# Mutating a nanobody against a Bacillales anti-sigma factor antagonist

Target, an anti-sigma factor antagonist from Bacillales (possibly one domain of it): MNAIRKFTVYKQSNGKENIIYLSGELDLSAASELAAVLDSVVNQENQSLTLDLRELRYIDSTGIGMFVSVLKVRASMKAAFHIQHIPAKIQRLFDLTGVSRYFVNGNSPTANQRATERKEEII

Starting nanobody, numbered sequentially rather than by an antibody scheme: QLQLVESGGGLVQAGGSLRLSCTASGSGIIMGWFRQGPGKEREFVAYIDVITGYPYYADSVKGRFTISRDNAKNTLYLQMNSLKSEDTAVYYCAAFEIINYRLYPVWGKGTRVTVSS

In silico complex, binder last:
């Protein structure tokens, strides 16, 4: 029986979209694992990149800083970057730290979503 | 340029206490303490997240060491109580910079702690 993992990351790719599902607690101990997955997708400028936070229970300054850094890298390549399904507790932390205006929620035209949508300028 | 300056190391008897300080030239930094004992690899001791304030500790120091931060002075502290000979090490303040979504450590010069029996 395996112990429940503190942090997991799963990539789903279809050649046009990359969706990275983050689960558990994203802190300093998880940074290298997330970075390794990001290495495989961040430079694919012709594919969208989305981080899905539905199962993310905790994030700290490490994770927030990594997200901001991904945004800046993708913006420099003029490549799409979105964050979706942000849990309420994490959305409050984004609001308090002043980063929520930089994260554009990914929309599906047909999806039933409870996620809070924000339309804000990109950095 | 990010710079870290440690102080507070010294010689102390087993069971004693010391408080280490680390002053950083930047703000908003992920900061912590690592140590390297004689002939050993550098190992994690403690860090504190500046956004959540949550402290993290290595199992070997839980209950004995307390990490804290004075945000106004941009200073990180490590209160070390109930010191043991195995705590003898050079203690390094570390900060992590994020460049292209990767974390890179910046190290202080270190401060030596010697715990005598």
């Amino acid at each position: 029986m395996n112990a429940i993992r503190k942090f997991t990351v799963y990539k789903q790719s279809n050649g046009k979209e990359n969706i990275i599902y983050l689960s558990g607690e994203l802190d300093l101990s998880a940074a290298s694992e997330l970075a390794a997955v990001l290495d495989s997708v961040v430079n694919q400028e012709n594919q969208s990149l989305t981080l899905d936070l539905r199962e993310l229970r905790y994030i700290d300054s490490t994770g927030i800083g990594m997200f901001v850094s991904v945004l800046k890298v993708r913006a420099s390549m003029k490549a799409a970057f979105h964050i979706q399904h942000i849990p309420a507790k994490i959305q409050r932390l984004f609001d308090l730290t002043g980063v929520s205006r930089y994260f554009v929620n990914g929309n599906s035209p047909t999806a039933n979503q409870r996620a809070t949508e924000r339309k804000e300028e990109i950095i | 340029q990010l710079q870290l300056v440690e102080s507070g190391g010294g010689l102390v008897q087993a069971g004693g206490s010391l408080r280490l300080s680390c002053t950083a030239s930047g703000s908003g930094i992920i900061m912590g303490w690592f140590r390297q004992g004689p002939g050993k690899e550098r190992e994690f001791v403690a860090y504190i997240d500046v956004i959540t304030g949550y402290p993290y500790y290595a199992d070997s120091v839980k209950g004995r060491f307390t990490i804290s931060r004075d945000n106004a002075k941009n200073t990180l502290y490590l209160q070390m109580n109930s010191l043991k000979s195995e705590d003898t090490a050079v203690y390094y303040c570390a900060a992590f910079e994020i460049i292209n979504y990767r974390l890179y450590p910046v190290w202080g010069k270190g401060t030596r702690v010697t715990v005598s029996s």

Every structure and binding outcome here comes from computation, not from experiment.

## I51H/R102Y

Q: What does I51H/R102Y, in the binder's CDR2 and CDR3 loops, do to the starting design?

A: It is predicted to weaken binding. I51 rests against target S61, which histidine only grazes. Y102 contacts target A35 and hydrogen-bonds to D39, but lacks arginine's salt bridge to that aspartate. Binder L103 also loses target M66. The missing charge pair is a plausible cause, though either mutation could contribute.

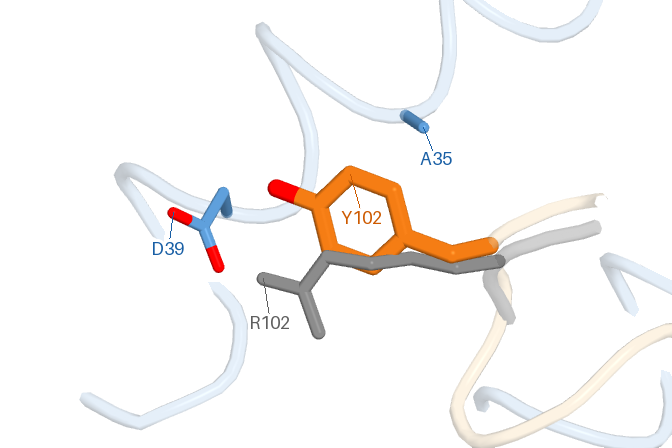
R102Y beside target A35 and D39, with the old side chain in gray, the new one in orange and target residues in blue. Each close-up shows one of several predicted models, with close polar atoms joined by dashes; the text follows the consensus of the predictions, so the two can differ.

## L103P/Y104E

Q: How does L103P/Y104E, further along CDR3, fare?

A: Computed binding goes up sharply, making this the best design so far. L103 lies against target A31, T62 and M66; proline keeps A31 and T62 and exchanges M66 for L28. Neither tyrosine nor glutamate at 104 has a lasting target contact. Proline may stiffen the loop, but this variant cannot separate the two mutations.

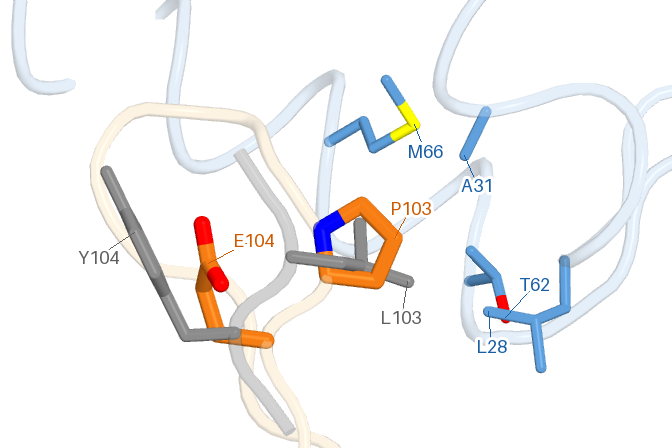
L103P/Y104E with target L28, A31, T62 and M66.

## Y54G

Q: What happens when Y54G removes a side chain from CDR2?

A: The predicted effect is strongly negative, so Y54 stays. Tyrosine only brushes target Y58, and glycine has no stable partner. Elsewhere, binder I29 gains contact with target S61, and binder I51 with target T97. These shifts hint at rearranged loops, but the contacts do not explain so large a drop.

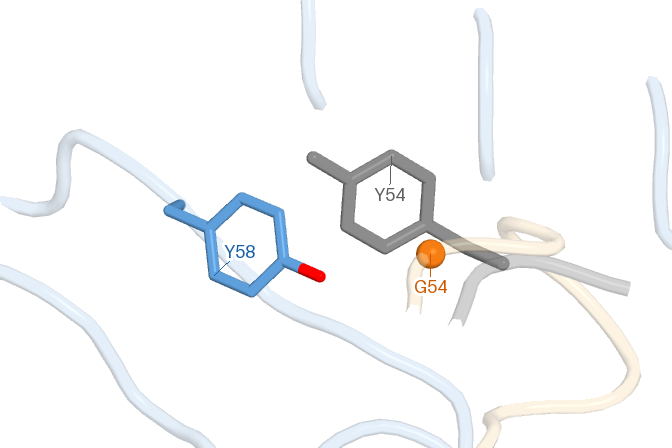
Y54G beside target Y58.

## I29Y/Y47M

Q: I29Y/Y47M adds a ring in CDR1 and removes one at the edge of CDR2. What follows?

A: Computed binding falls steeply, and the variant is dropped. Where I29 skims target S61 and T62, Y29 presses on S61 and G65 and makes a backbone hydrogen bond to S61. M47 still meets target L28. However, binder D49 shifts its packing from target S61 to the like-charged D60, and binder P103 loses target T62. The new contacts may come at the expense of the surrounding fit.

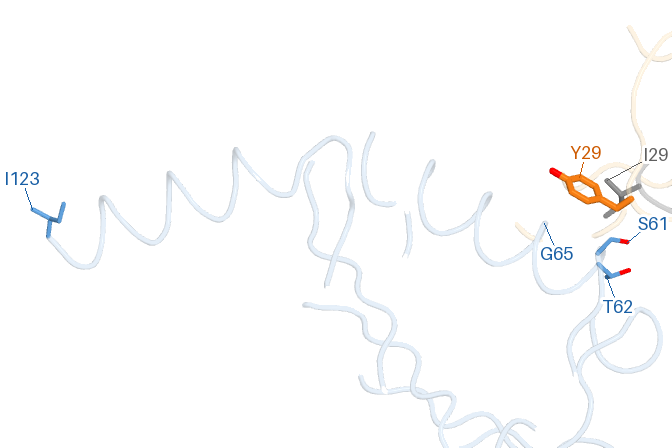
I29Y with target S61, T62, G65 and I123.

## D49L/Y101L

Q: What comes of placing leucine in both CDR2 and CDR3 with D49L/Y101L?

A: The pair is predicted to weaken binding greatly and is not kept. D49 hydrogen-bonds to the side chain and backbone of target S61. Y101 nestles among target A35, L38, D39, V42 and V70 and hydrogen-bonds to D39. Leucine side chains cannot form such bonds, which may explain the loss, but the variant cannot be placed reliably on the target.

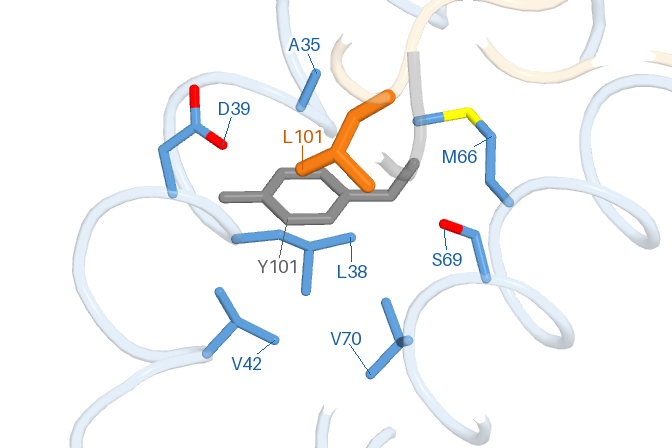
Y101L among target A35, L38, D39, V42, M66, S69 and V70.

## I98T/N100S

Q: How does CDR3 respond to the smaller side chains of I98T/N100S?

A: Predicted binding drops a long way, so neither is adopted. I98 covers target G65 and M66, whereas threonine only just reaches G65 and S69. N100 lightly touches target S69 and V73; S100 gains a backbone hydrogen bond to S69 as binder Y101 loses its own. Binder P103 also trades target L28 for M66. Poorer hydrophobic cover of this target helix is one possible cause.

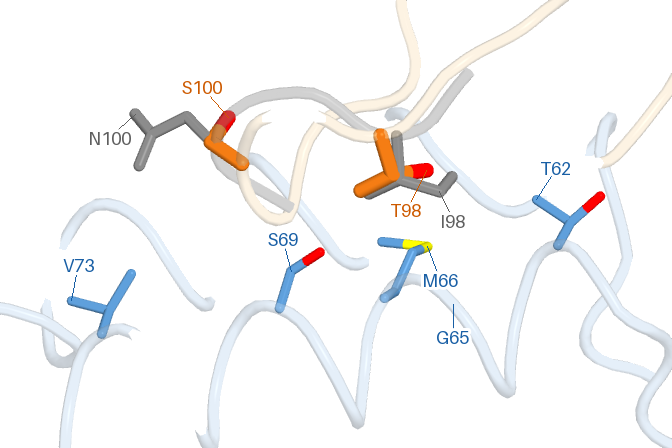
I98T/N100S with target T62, G65, M66, S69 and V73.

## R102N

Q: What does R102N do on its own?

A: Its predicted effect is large and negative, and arginine stays. R102 lies along target A35 and forms a salt bridge with D39. The variant has no dependable bound model, so its contacts are unknown. Asparagine is shorter and neutral, suggesting that reach and positive charge matter here.

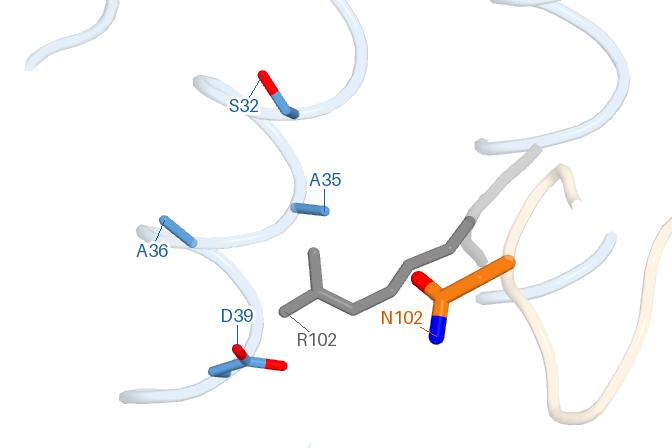
R102N laid onto the earlier design's pose, with target S32, A35, A36 and D39.

## E97R

Q: What is the effect of reversing a CDR3 charge with E97R?

A: It is predicted to strengthen binding, and joins L103P/Y104E in the best design so far. Neither residue contacts the target steadily, so direct contacts do not explain the gain. The target site includes the acidic D27, D39 and D60, and a more positive loop may suit it at a distance.

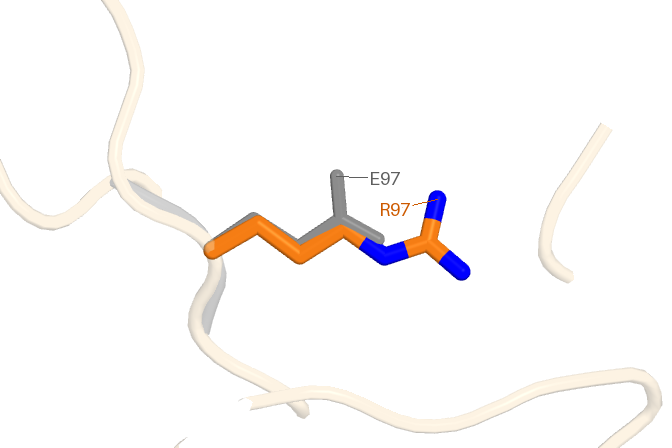
E97R, with no target residue close enough to draw.

## P55T

Q: What changes when P55T replaces the proline in CDR2?

A: Computed binding stays about level, and the mutation is not carried forward. Neither residue holds a contact with the target. The hydrogen bond from binder Y56 to target Y58 disappears, which suggests that it contributes little.

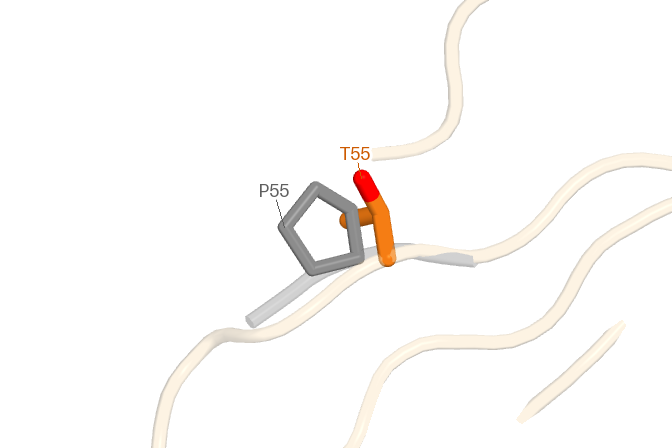
P55T, with no target residue within drawing range.

## P55T/E104Y

Q: What if P55T/E104Y also restores the starting tyrosine at 104?

A: Computed binding goes down sharply, so E104 remains. Neither position engages the target steadily, before or after. Binder I30 replaces I51 against target S61, while binder Y54 settles on target Y58 and binder Y56 loses its hydrogen bond there. Because P55T alone is neutral, E104Y is the likely cause, perhaps acting through loop shape.

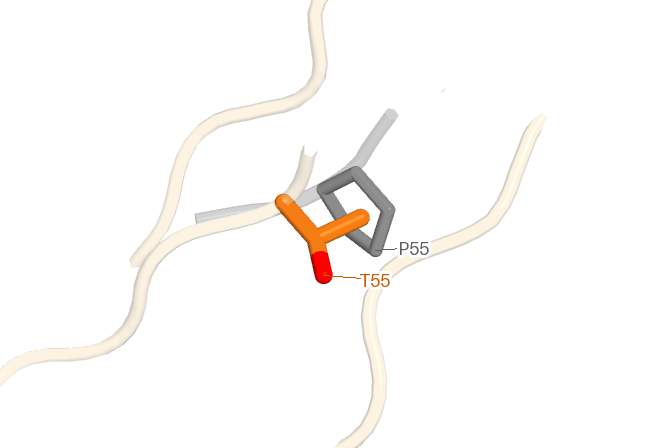
P55T in the double variant, with no target residue near enough to show.

## T52N/Y101F

Q: How does T52N/Y101F, which alters CDR2 and removes the hydroxyl at 101, turn out?

A: The predicted effect is negative, and the pair is set aside. F101 preserves tyrosine's packing and its backbone hydrogen bond to target S69, but cannot hydrogen-bond to target D39. N52 loses threonine's faint contacts with target S61, L93 and T97. The hydroxyl probably helps, although T52N may share responsibility.

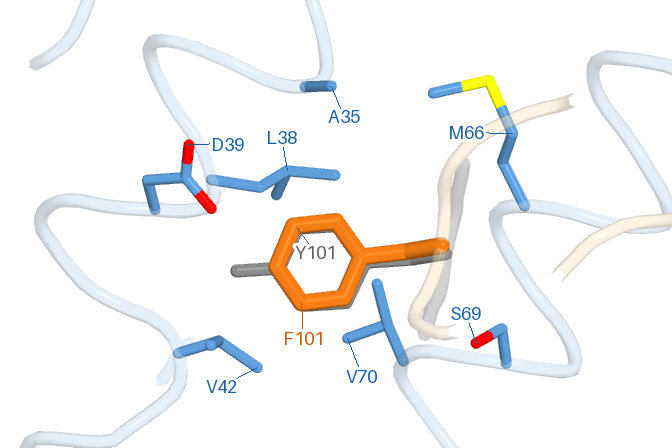
Y101F among target A35, L38, D39, V42, M66, S69 and V70.

## Y54G with R97 in place

Q: What does Y54G do now that the best design so far carries E97R?

A: Predicted binding is essentially unchanged, and Y54 is retained. In this background neither tyrosine nor glycine has a persistent target contact. The same mutation is very costly before E97R, when Y54 brushes target Y58, so its effect appears to depend on the rest of the binder.

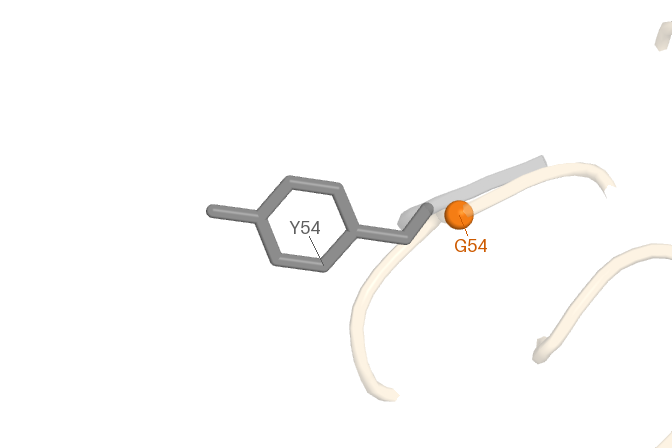
Y54G, with no target residue close enough to appear.

## F96V/P103S

Q: What results from F96V/P103S in CDR3?

A: It is predicted to weaken binding substantially and is discarded. Valine still meets target L28, though it offers less surface than phenylalanine. P103 fits against target L28, A31 and T62, while serine only skims L28 and A31. Thinner nonpolar cover around target L28 could explain the loss, but neither mutation is isolated.

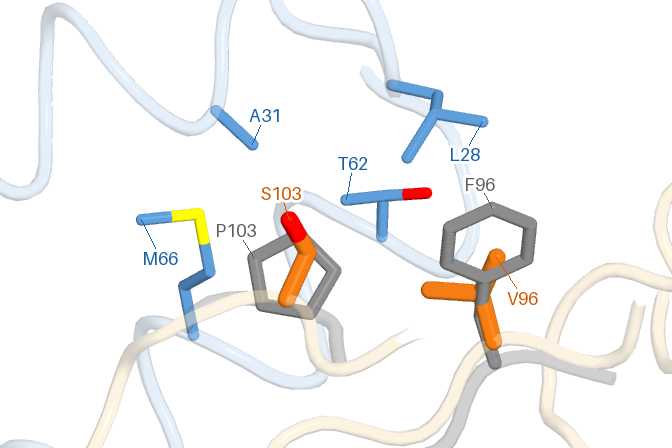
F96V/P103S with target L28, A31, T62 and M66.

## F96M/Y101F

Q: Where does F96M/Y101F take the design?

A: Computed binding goes far down, and both original rings stay. M96 keeps contact with target L28. F101 touches target L38, V42, S69 and V70, but loses A35, D39 and the hydrogen bonds to D39 and S69. Binder P103 also parts from target T62. F101 keeps more of its contacts in T52N/Y101F, so F96 may help position the loop.

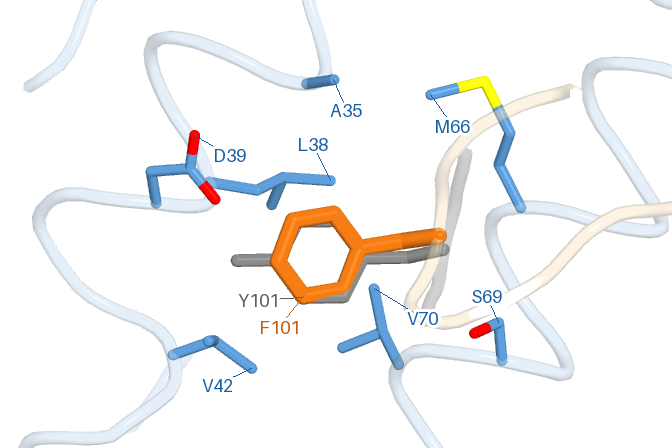
Y101F with target A35, L38, D39, V42, M66, S69 and V70.

## Y47F/D49Y

Q: What happens with Y47F/D49Y at the start of CDR2?

A: The predicted effect is heavily negative, and the variant goes no further. Y47 leans on target L28 and hydrogen-bonds to D60, a bond that phenylalanine cannot make. D49Y swaps the compact hydrogen-bonding partner of target S61 for a bulky ring. Both could matter, but the modelled complex is too uncertain to show new contacts.

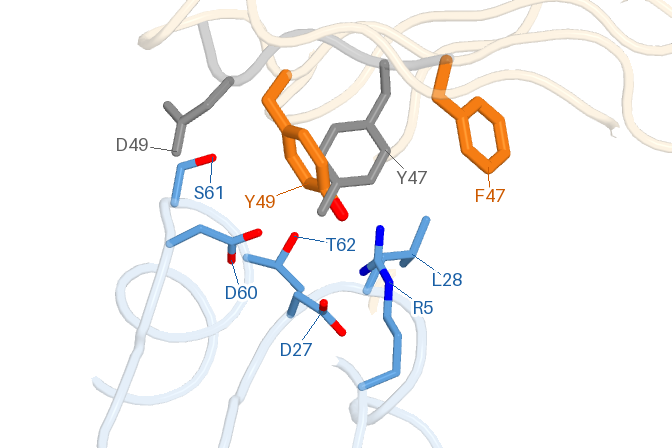
Y47F/D49Y with target R5, D27, L28, D60, S61 and T62.

## P103A

Q: How does P103A compare with the best design so far?

A: Computed binding holds about steady, and proline is kept. Alanine only lightly touches target L28, A31 and T62, where proline sits snugly. The proline ring therefore seems dispensable, and the loss with F96V/P103S more likely reflects valine, serine's polarity or their combination.

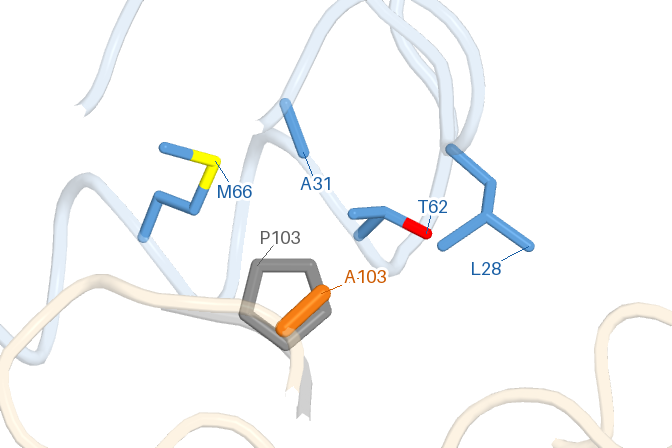
P103A with target L28, A31, T62 and M66.

## T52D/R102Y

Q: T52D/R102Y adds a negative charge and removes a positive one. What is the result?

A: Predicted binding weakens greatly, and neither mutation is retained. T52 sits at the fringe of target S61, L93 and T97, while R102 contacts target A35 and pairs with D39. No trustworthy placement emerges for the variant. Losing the salt bridge would fit the other replacements of R102, and aspartate may also be unwelcome near the nonpolar target L93.

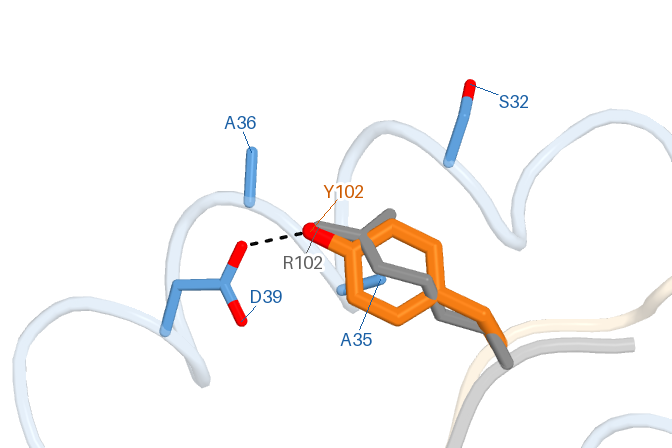
R102Y with target S32, A35, A36 and D39.

## D49Y

Q: What does D49Y do when Y47 is left alone?

A: Computed binding falls markedly, so D49 stays. Tyrosine still rests on target S61 but loses the hydrogen bonds to its side chain and backbone, and binder I51 loses its packing there too. Aspartate's bonds and small size apparently outweigh any repulsion from nearby target D60.

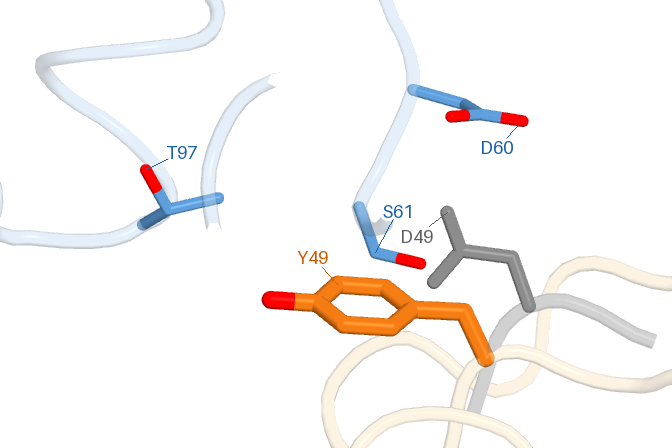
D49Y with target D60, S61 and T97.

## The final design: E97R/L103P/Y104E

The overall best design carries E97R/L103P/Y104E. It is predicted to bind far more strongly than the starting nanobody, and its interface is modelled with confidence.

Final sequence: QLQLVESGGGLVQAGGSLRLSCTASGSGIIMGWFRQGPGKEREFVAYIDVITGYPYYADSVKGRFTISRDNAKNTLYLQMNSLKSEDTAVYYCAAFRIINYRPEPVWGKGTRVTVSS

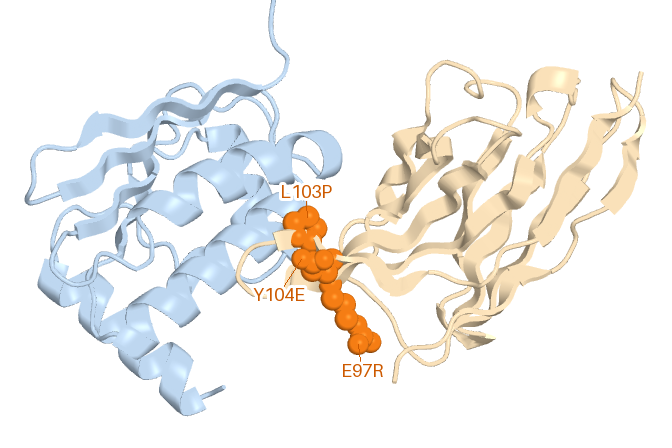
The whole final complex, with the target in pale blue, the binder in pale orange and the side chains changed by E97R/L103P/Y104E as orange spheres.

## What this target wants from a binder

In CDR3, the predictions favor tyrosine at 101, whose ring fits among target A35, L38, V42 and V70 while its hydroxyl bonds to D39. They also favor a long, positive arginine at 102 to pair with that same aspartate. In CDR2, they favor a compact aspartate at 49 to hydrogen-bond with target S61.

Paired mutations give less direct support for binder Y47 and F96 against target L28, and for hydrophobic binder I98 over target G65 and M66. Proline and alanine serve about equally at 103. Binder R97 and E104 are favored despite having no steady target contact, so positions outside the contact surface deserve attention too.

The predictions argue against a bulky ring at 49, neutral residues at 102, tyrosine at 104 and, more tentatively, smaller side chains at 96, 98 or 101. They also counsel against assuming that a mutation behaves alike in every background, as Y54G shows.